# Fitting an antibody to bacterial thioredoxin, mutation by mutation

Thioredoxin is a small protein that reduces disulfide bonds in other proteins. Our target is a bacterial version, and our binder is an antibody Fv.

Target sequence: MVIKITSVEQFDELINKNKVLVDFYADWCPPCRMIAPILEDVAKEVNNGVVIAKVDVDAHGSIAGRYNIFSIPTMILFEKGKEVRKQVGILPKDRLIAFIG

Starting design: VH: DVQLQESGPSLVKPSQTLSLTCSVTGDSVTNGFWSWIRKFPGNRLEYMGYVYNEGLTVYNPSLKSRISITRDTSKNQYYLDLNSVTTEDTATYYCANSLRDYWGQGTLVTVSA VL: DIVLTQSPATLSVTPGNSVSLSCRASQSIKKKLHWYQQKSHESPRLLIKAAGVRESGIPSRFSGSGSGTDFTLSINSVETEDFGMYFCQQRSTDGFTFGGGTKLEIK

The predicted pose of the binder on its target:
Amino acid sequence: MVIKITSVEQFDELINKNKVLVDFYADWCPPCRMIAPILEDVAKEVNNGVVIAKVDVDAHGSIAGRYNIFSIPTMILFEKGKEVRKQVGILPKDRLIAFIG
Amino acid sequence: DVQLQESGPSLVKPSQTLSLTCSVTGDSVTNGFWSWIRKFPGNRLEYMGYVYNEGLTVYNPSLKSRISITRDTSKNQYYLDLNSVTTEDTATYYCANSLRDYWGQGTLVTVSA
Amino acid sequence: DIVLTQSPATLSVTPGNSVSLSCRASQSIKKKLHWYQQKSHESPRLLIKAAGVRESGIPSRFSGSGSGTDFTLSINSVETEDFGMYFCQQRSTDGFTFGGGTKLEIK
């Protein structure tokens, strides 16, 4: 299940407690819509303590600004509250699983 | 700082193609949403479309038969081509990055015989 | 097609007074409405995203509200630099749509 972020506090708590893949997106963004089902499939397959979340950049511009989100979709892997890897643009499922590590 | 600057003709004849260039500094056109918007006399705004990563484009359906937005990443520029213009295409044309809210200063293009 | 209808077309106000600008969508767009300001001889500037999220650097006298089809931009205690055009915008995969604008003018 992909968790939709609803507040900055929720986002901060999630990335500090978990290994989290975060998808930065907007509803109007066609490539963001293309990767959405891939992320749902990945969320069903990765259960080794990895959480998958998404951040709407129009609703949470402060979070997007914190991580210099200049294009979407952008995926960031967080571990222990810190950005570990960033991928701009879409990835096929196999490469997304490899990105998570 | 990101800066966008429009350039091109200020006068175009009906039935010709309107061609504009947006020159970008402080950011790369390789990634992101690089858009054209126009403002008509009477202050109505119209979003025309954008070019995205790998040259993927999204156009306003009302313009889809006449519009082309392209880019040249080596020059860090992107372009508007609007075919078969009429006097109704007279407007101030803006280039913009919609995600980051950066706009050019706008350029007035008049379509007149 | 989603149509955004802004009212009034022109709003005259004395600095120091508060105003509300209306934007109505032809169908529900949830909270996916944005507000822009355009002063004379300037490019548009984003004020509010997602109906009520104020952009960085935008004064707190600007606020947005609404959901579904009815949206409001409020300006508390209008200042002289606030005069100009105000546009609402919705964004979808089929394109972005602007409202017709409200001109905010002195008096």

The site centers on the exposed Trp28 and neighboring Pro30 and Pro31. Nearby lie a loop containing Phe70, Ser71 and Ile72, and the acidic Asp27, Asp56 and Asp58.

Binder residues are marked VH or VL and numbered sequentially along each chain; unmarked residues are the target's. All structures and binding outcomes here are computed, not measured. Each design is compared with the reference, the best so far, initially the starting design.

## Design 1: VH tyrosine 52 to glutamate, VH asparagine 53 to histidine

Consider VH Glu52 with VH His53. Do they raise, lower or preserve binding?

Prediction: They lower it.

In CDR-H2, VH Tyr52 rests against Pro31 and hydrogen-bonds to the Ile72 backbone, whereas glutamate makes no lasting contact. VH His53 improves on asparagine's faint touch, bonding to Ser71 and meeting Val88, but apparently cannot compensate. Both are dropped.

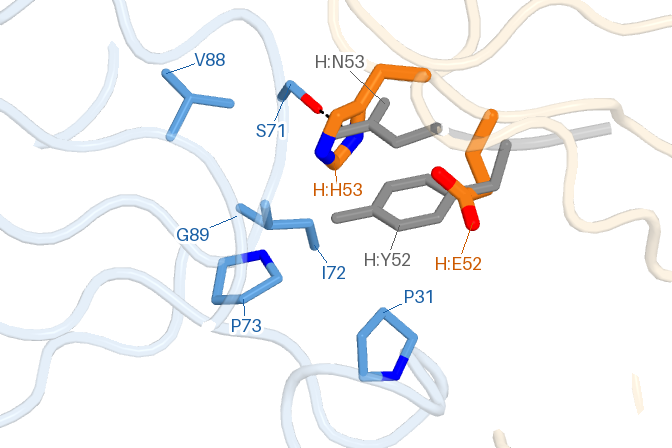
VH tyrosine 52 to glutamate and asparagine 53 to histidine near Pro31, Ser71 and Ile72, with old side chains gray, new ones orange and target residues blue. These views use one predicted model apiece and draw its polar contacts as dashes; only those that persist from model to model count as bonds in the text.

## Design 2: VH asparagine 31 to leucine, VL phenylalanine 96 to leucine

Would these two leucines make the binder better?

Prediction: Probably, yes.

In CDR-H1, VH Leu31 keeps asparagine's contact with Val88 and adds Phe70, both suitably nonpolar partners. VL Leu96, in CDR-L3, still meets Trp28. Salt bridges shift too: VL Lys32 gains one to Asp56, and VL Arg91 replaces VL Lys49 at Asp58. Neither leucine can take sole credit, and both enter the reference.

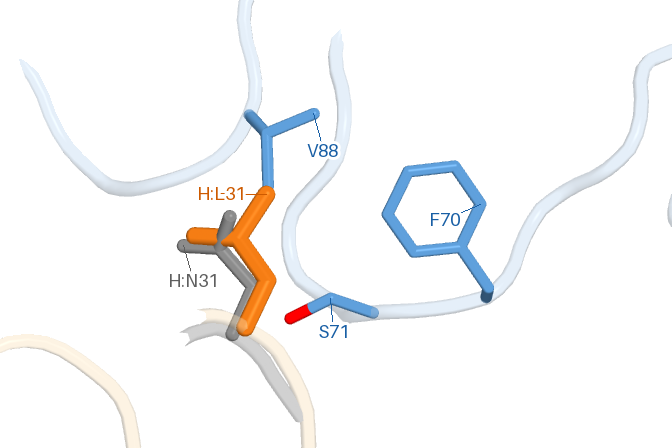
VH asparagine 31 to leucine, with Phe70, Ser71 and Val88.

## Design 3: VH phenylalanine 33 to glutamine, VH serine 98 to aspartate

Is introducing VH Gln33 and VH Asp98 neutral for binding?

Prediction: No, it's detrimental.

VH Phe33, in CDR-H1, lies against Trp28 and Ile72. Glutamine keeps Trp28 but trades the Ile72 packing for a hydrogen bond to its backbone. In CDR-H3, VH Asp98 loses serine's slight contact with Trp28. More polarity may suit this hydrophobic patch poorly.

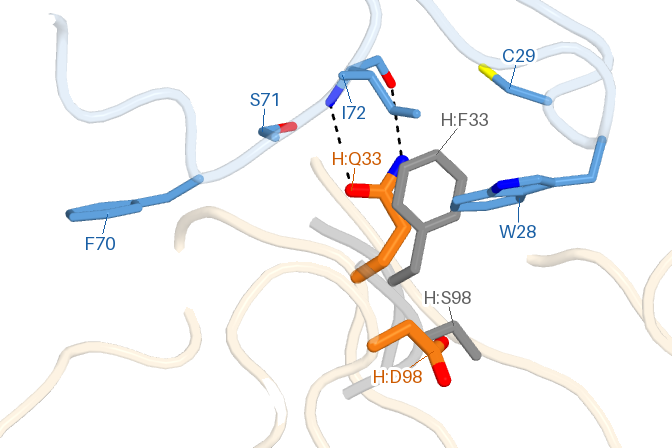
VH phenylalanine 33 to glutamine and serine 98 to aspartate, near Trp28 and Ile72.

## Design 4: VL aspartate 94 to glutamate

Does binding get worse or better with VL Glu94?

Prediction: Worse, most likely.

VL Asp94, in CDR-L3, sits against Pro30 and forms a salt bridge with Arg33. Glutamate has the same charge but holds neither contact. Its extra methylene presumably puts the carboxylate out of position.

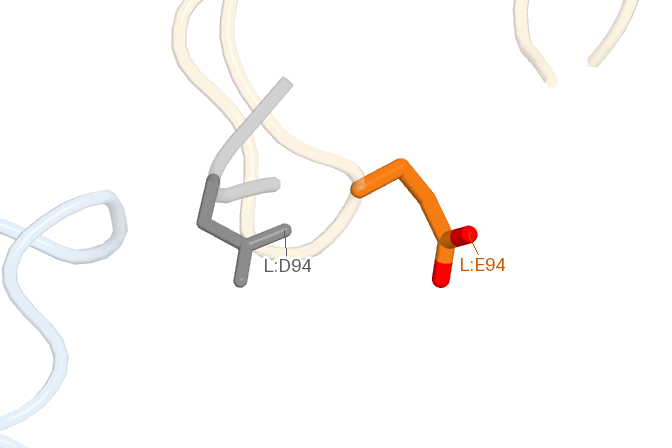
VL aspartate 94 to glutamate, with the old binder overlaid on the new pose and no target residue close enough to draw.

## Design 5: VH tyrosine 52 to arginine, VL serine 92 to threonine

Consider VH Arg52 with VL Thr92. What happens to binding?

Prediction: It falls sharply.

VH Arg52 retains Pro31 and the hydrogen bond to the Ile72 backbone, but not tyrosine's packing against Ile72. VL Thr92, like serine, only grazes Asp27 and Trp28. Elsewhere, VH Leu31 leaves Phe70 and Val88, and the Asp56 salt bridge breaks. Those indirect losses may matter, since the local changes look modest.

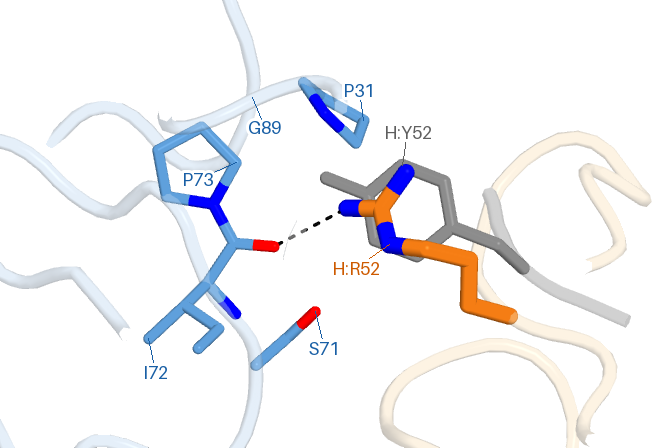
VH tyrosine 52 to arginine, near Pro31 and Ile72.

## Design 6: VH serine 98 to valine, VH leucine 99 to tryptophan

Would these larger CDR-H3 side chains improve the binder?

Prediction: Probably not; it looks far worse.

VH Leu99 fits against Phe70, Ser71 and Ile72. Tryptophan keeps Phe70 but otherwise shifts to Trp28, Val57 and Ile69, while VH Val98 has no stable contact. The Arg33 salt bridge also disappears. The added bulk may unseat the interface.

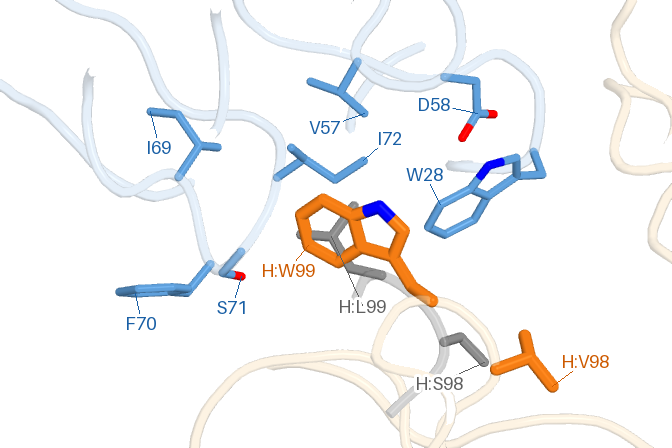
VH serine 98 to valine and leucine 99 to tryptophan, with Trp28, Val57 and Ile69 through Ile72.

## Design 7: VH phenylalanine 33 to asparagine, VL aspartate 94 to serine

Are VH Asn33 and VL Ser94 together a neutral change?

Prediction: No, they weaken binding.

VH Asn33 hydrogen-bonds to Ser71 and the Phe70 and Ile72 backbone, but surrenders the ring's packing on Trp28 and Ile72. VL Ser94 merely brushes Trp28, losing Pro30 and the Arg33 salt bridge. The new hydrogen bonds apparently cannot cover those losses.

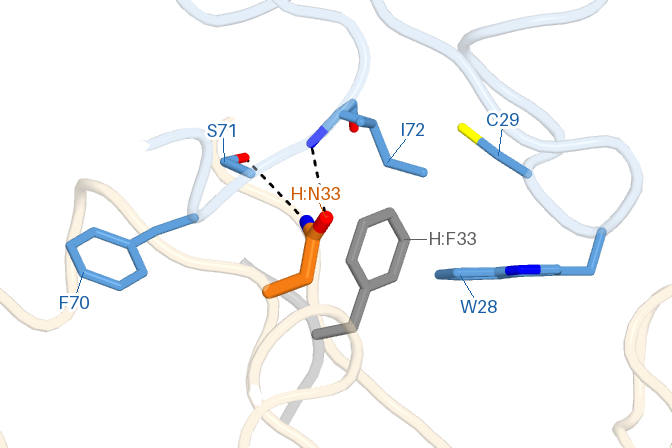
VH phenylalanine 33 to asparagine, with Trp28 and Phe70 through Ile72.

## Design 8: VH arginine 100 to alanine, VL leucine 96 to valine

Is binding worse or better with VH Ala100 and VL Val96?

Prediction: Much worse, most likely.

In the reference, VH Arg100 of CDR-H3 leans on Phe70, and VL Leu96 on Trp28. Shortening both could leave these aromatic rings poorly covered, but the variant yields no reliable pose to check.

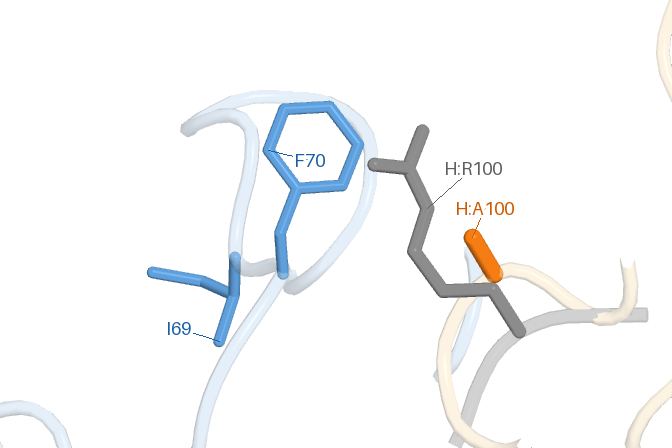
VH arginine 100 to alanine, with Ile69 and Phe70.

## Design 9: VH asparagine 53 to aspartate, VL valine 53 to isoleucine

Consider VH Asp53 with VL Ile53. Does binding rise, fall or hold?

Prediction: It rises.

In CDR-L2, VL Ile53 reaches Ala59, a small nonpolar partner, where valine has no lasting contact. VH Asp53 stays peripheral, much like asparagine. VH Tyr50 gains Trp28, although VH Leu31 leaves Phe70 and VH Tyr52 loses its hydrogen bond. The new packing plausibly helps, and both mutations join the reference.

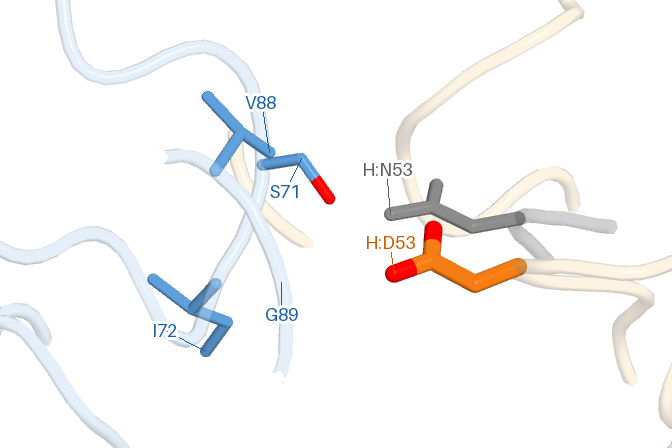
VH asparagine 53 to aspartate, near Ser71 and Gly89.

## Design 10: VH serine 98 to alanine

Would VH Ala98 make a better binder?

Prediction: Probably, yes.

Both serine and alanine just skim Trp28, and VL Lys49 loses its packing on Asp58, so contacts don't explain the gain. Given the designs with aspartate and valine here, a very small nonpolar residue may suit CDR-H3 best. This becomes the reference.

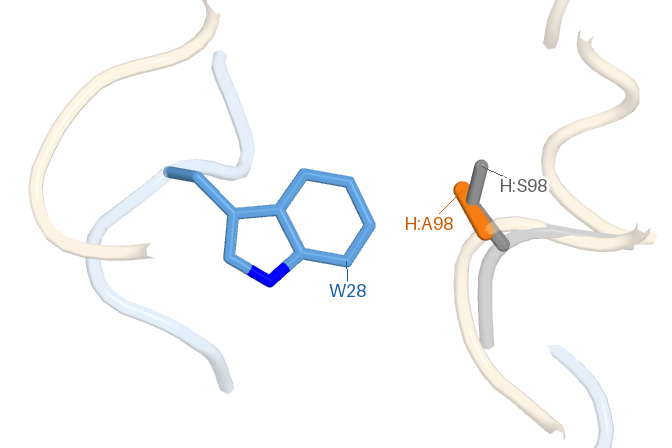
VH serine 98 to alanine, beside Trp28.

## Design 11: VH leucine 99 to alanine

Is VH Ala99 neutral as far as binding goes?

Prediction: No, it's highly detrimental.

Alanine touches Trp28 but abandons leucine's contacts with Phe70, Ser71 and Ile72. Extra contacts from VH Phe33 to Cys29 and Pro31 do not rescue it. This single mutation suggests that leucine's fit against the loop is central.

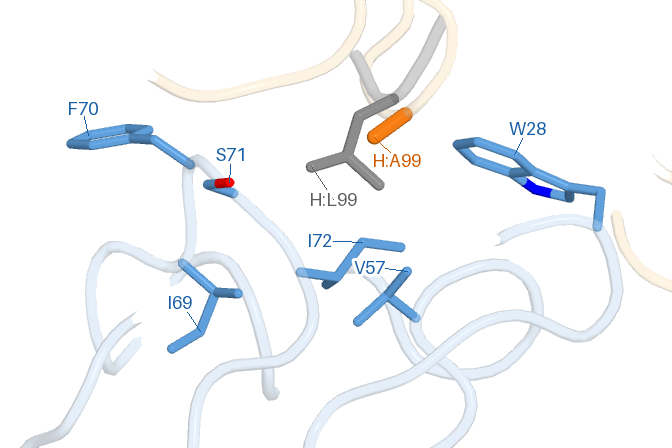
VH leucine 99 to alanine, with Trp28 and Phe70 through Ile72.

## Design 12: VL lysine 32 to tryptophan, VL arginine 91 to tryptophan

Do these two tryptophans make binding worse or better?

Prediction: Far worse, most likely.

VL Lys32, in CDR-L1, pairs with Asp27 and Asp56 despite the like charge of nearby Lys4. VL Arg91, in CDR-L3, pairs with Asp58 and lies against Trp28. Bulky, uncharged rings cannot form those salt bridges, a likely reason why no dependable pose emerges.

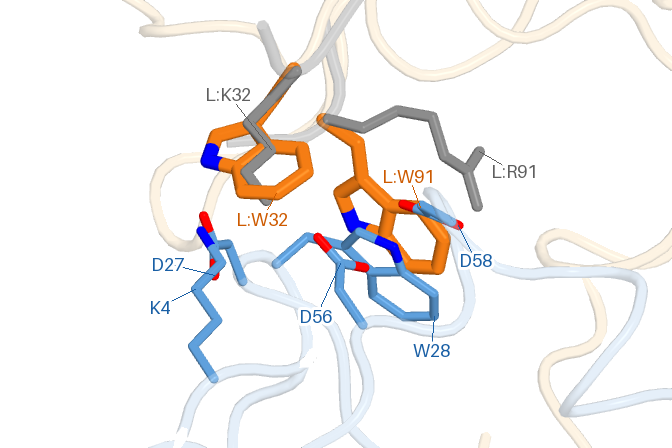
VL lysine 32 and arginine 91 to tryptophan, overlaid on the earlier design's pose near Asp27, Trp28, Asp56 and Asp58.

## Design 13: VH valine 29 to isoleucine, VL isoleucine 53 to leucine

Consider VH Ile29 with VL Leu53. Do they raise, lower or preserve binding?

Prediction: They roughly preserve it.

VH position 29, in CDR-H1, has no consistent target contact either way. VL Leu53 meets Ala59 as isoleucine does, so either shape seems adequate. The reference stays.

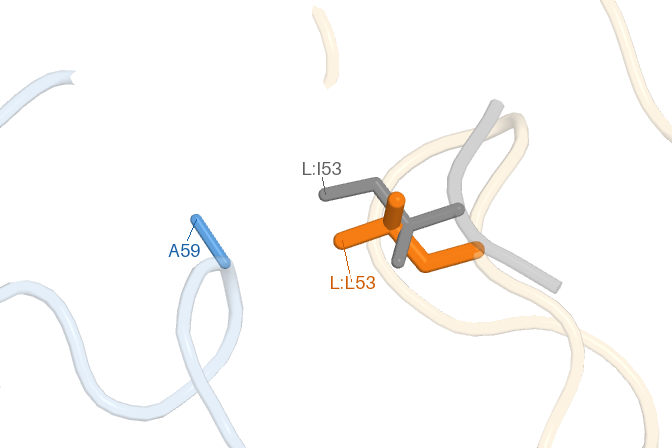
VL isoleucine 53 to leucine, beside Ala59.

## Design 14: VH leucine 99 to lysine, VL leucine 96 to histidine

Would VH Lys99 and VL His96 improve the binder?

Prediction: Probably not; it looks much worse.

The two leucines cover Phe70 through Ile72 and Trp28, respectively. Charged or polar replacements would be costly to bury there, though without a trustworthy pose this remains an inference.

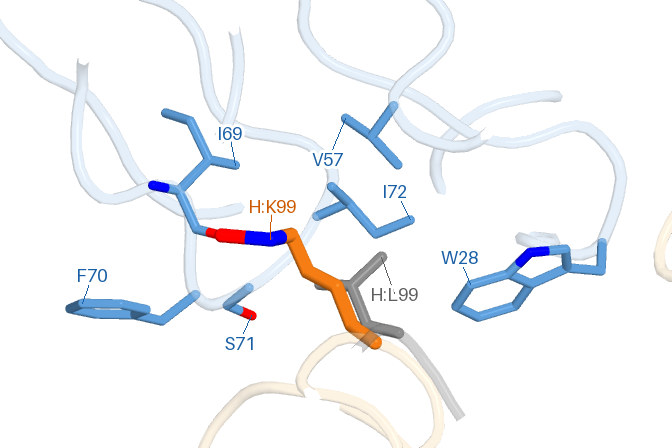
VH leucine 99 to lysine, with Trp28 and Phe70 through Ile72.

## Design 15: VL lysine 32 to tyrosine, VL lysine 49 to asparagine

Is replacing these two lysines a neutral change?

Prediction: No, it's very damaging.

VL Tyr32 packs against and hydrogen-bonds to Asp56, but both of lysine's salt bridges are gone. Framework position VL 49 only skirts Asp58 with either residue. The Arg33 salt bridge also breaks. Removing positive charge opposite an acidic patch probably contributes.

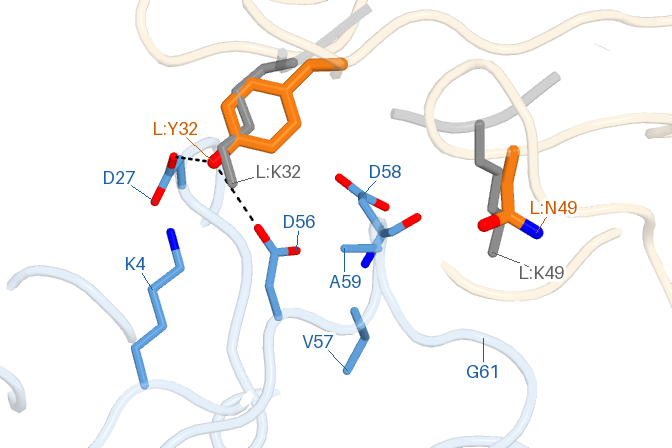
VL lysine 32 to tyrosine and lysine 49 to asparagine, near Asp27, Asp56 and Asp58.

## What this thioredoxin wants from a binder

Design 10 is the best overall, with a confidently modelled interface and far better predicted binding than the start. It carries VH Leu31, Asp53 and Ala98, plus VL Ile53 and Leu96.

Final design: VH: DVQLQESGPSLVKPSQTLSLTCSVTGDSVTLGFWSWIRKFPGNRLEYMGYVYDEGLTVYNPSLKSRISITRDTSKNQYYLDLNSVTTEDTATYYCANALRDYWGQGTLVTVSA VL: DIVLTQSPATLSVTPGNSVSLSCRASQSIKKKLHWYQQKSHESPRLLIKAAGIRESGIPSRFSGSGSGTDFTLSINSVETEDFGMYFCQQRSTDGLTFGGGTKLEIK

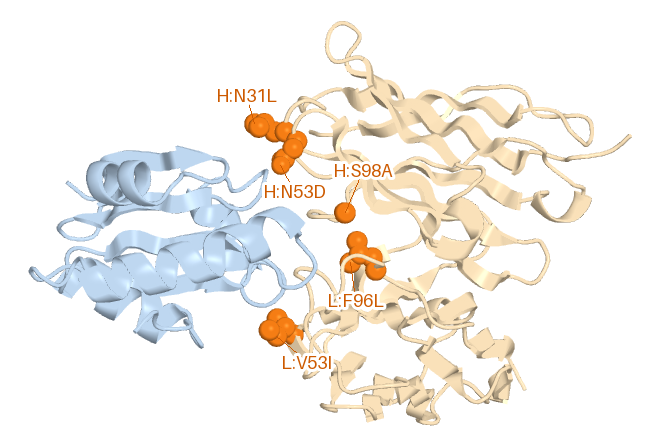
The final complex, with the target pale blue, the binder pale orange and side chains that differ from the start as orange spheres.

The predictions favor a closely fitted hydrophobic center. VH Leu99 covers Phe70 through Ile72, with VH Arg100 also against Phe70. VH Phe33, VH Tyr50 and VL Leu96 surround Trp28, while VH Tyr52 covers Pro30 and Pro31. Beside them, VH 98 does best as alanine, and VL 53 takes isoleucine or leucine against Ala59.

Around that center, they favor complementary charges: VL Lys32 for Asp27 and Asp56, VL Arg91 for Asp58, and the short VL Asp94 for Arg33.

They argue against resizing VH Leu99, lengthening VL Asp94, trading the contacting aromatic rings for polar groups, or removing the positive charges facing the aspartates. Of these warnings, only those against VH Ala99 and VL Glu94 rest on single mutations; the rest come from pairs and are less certain.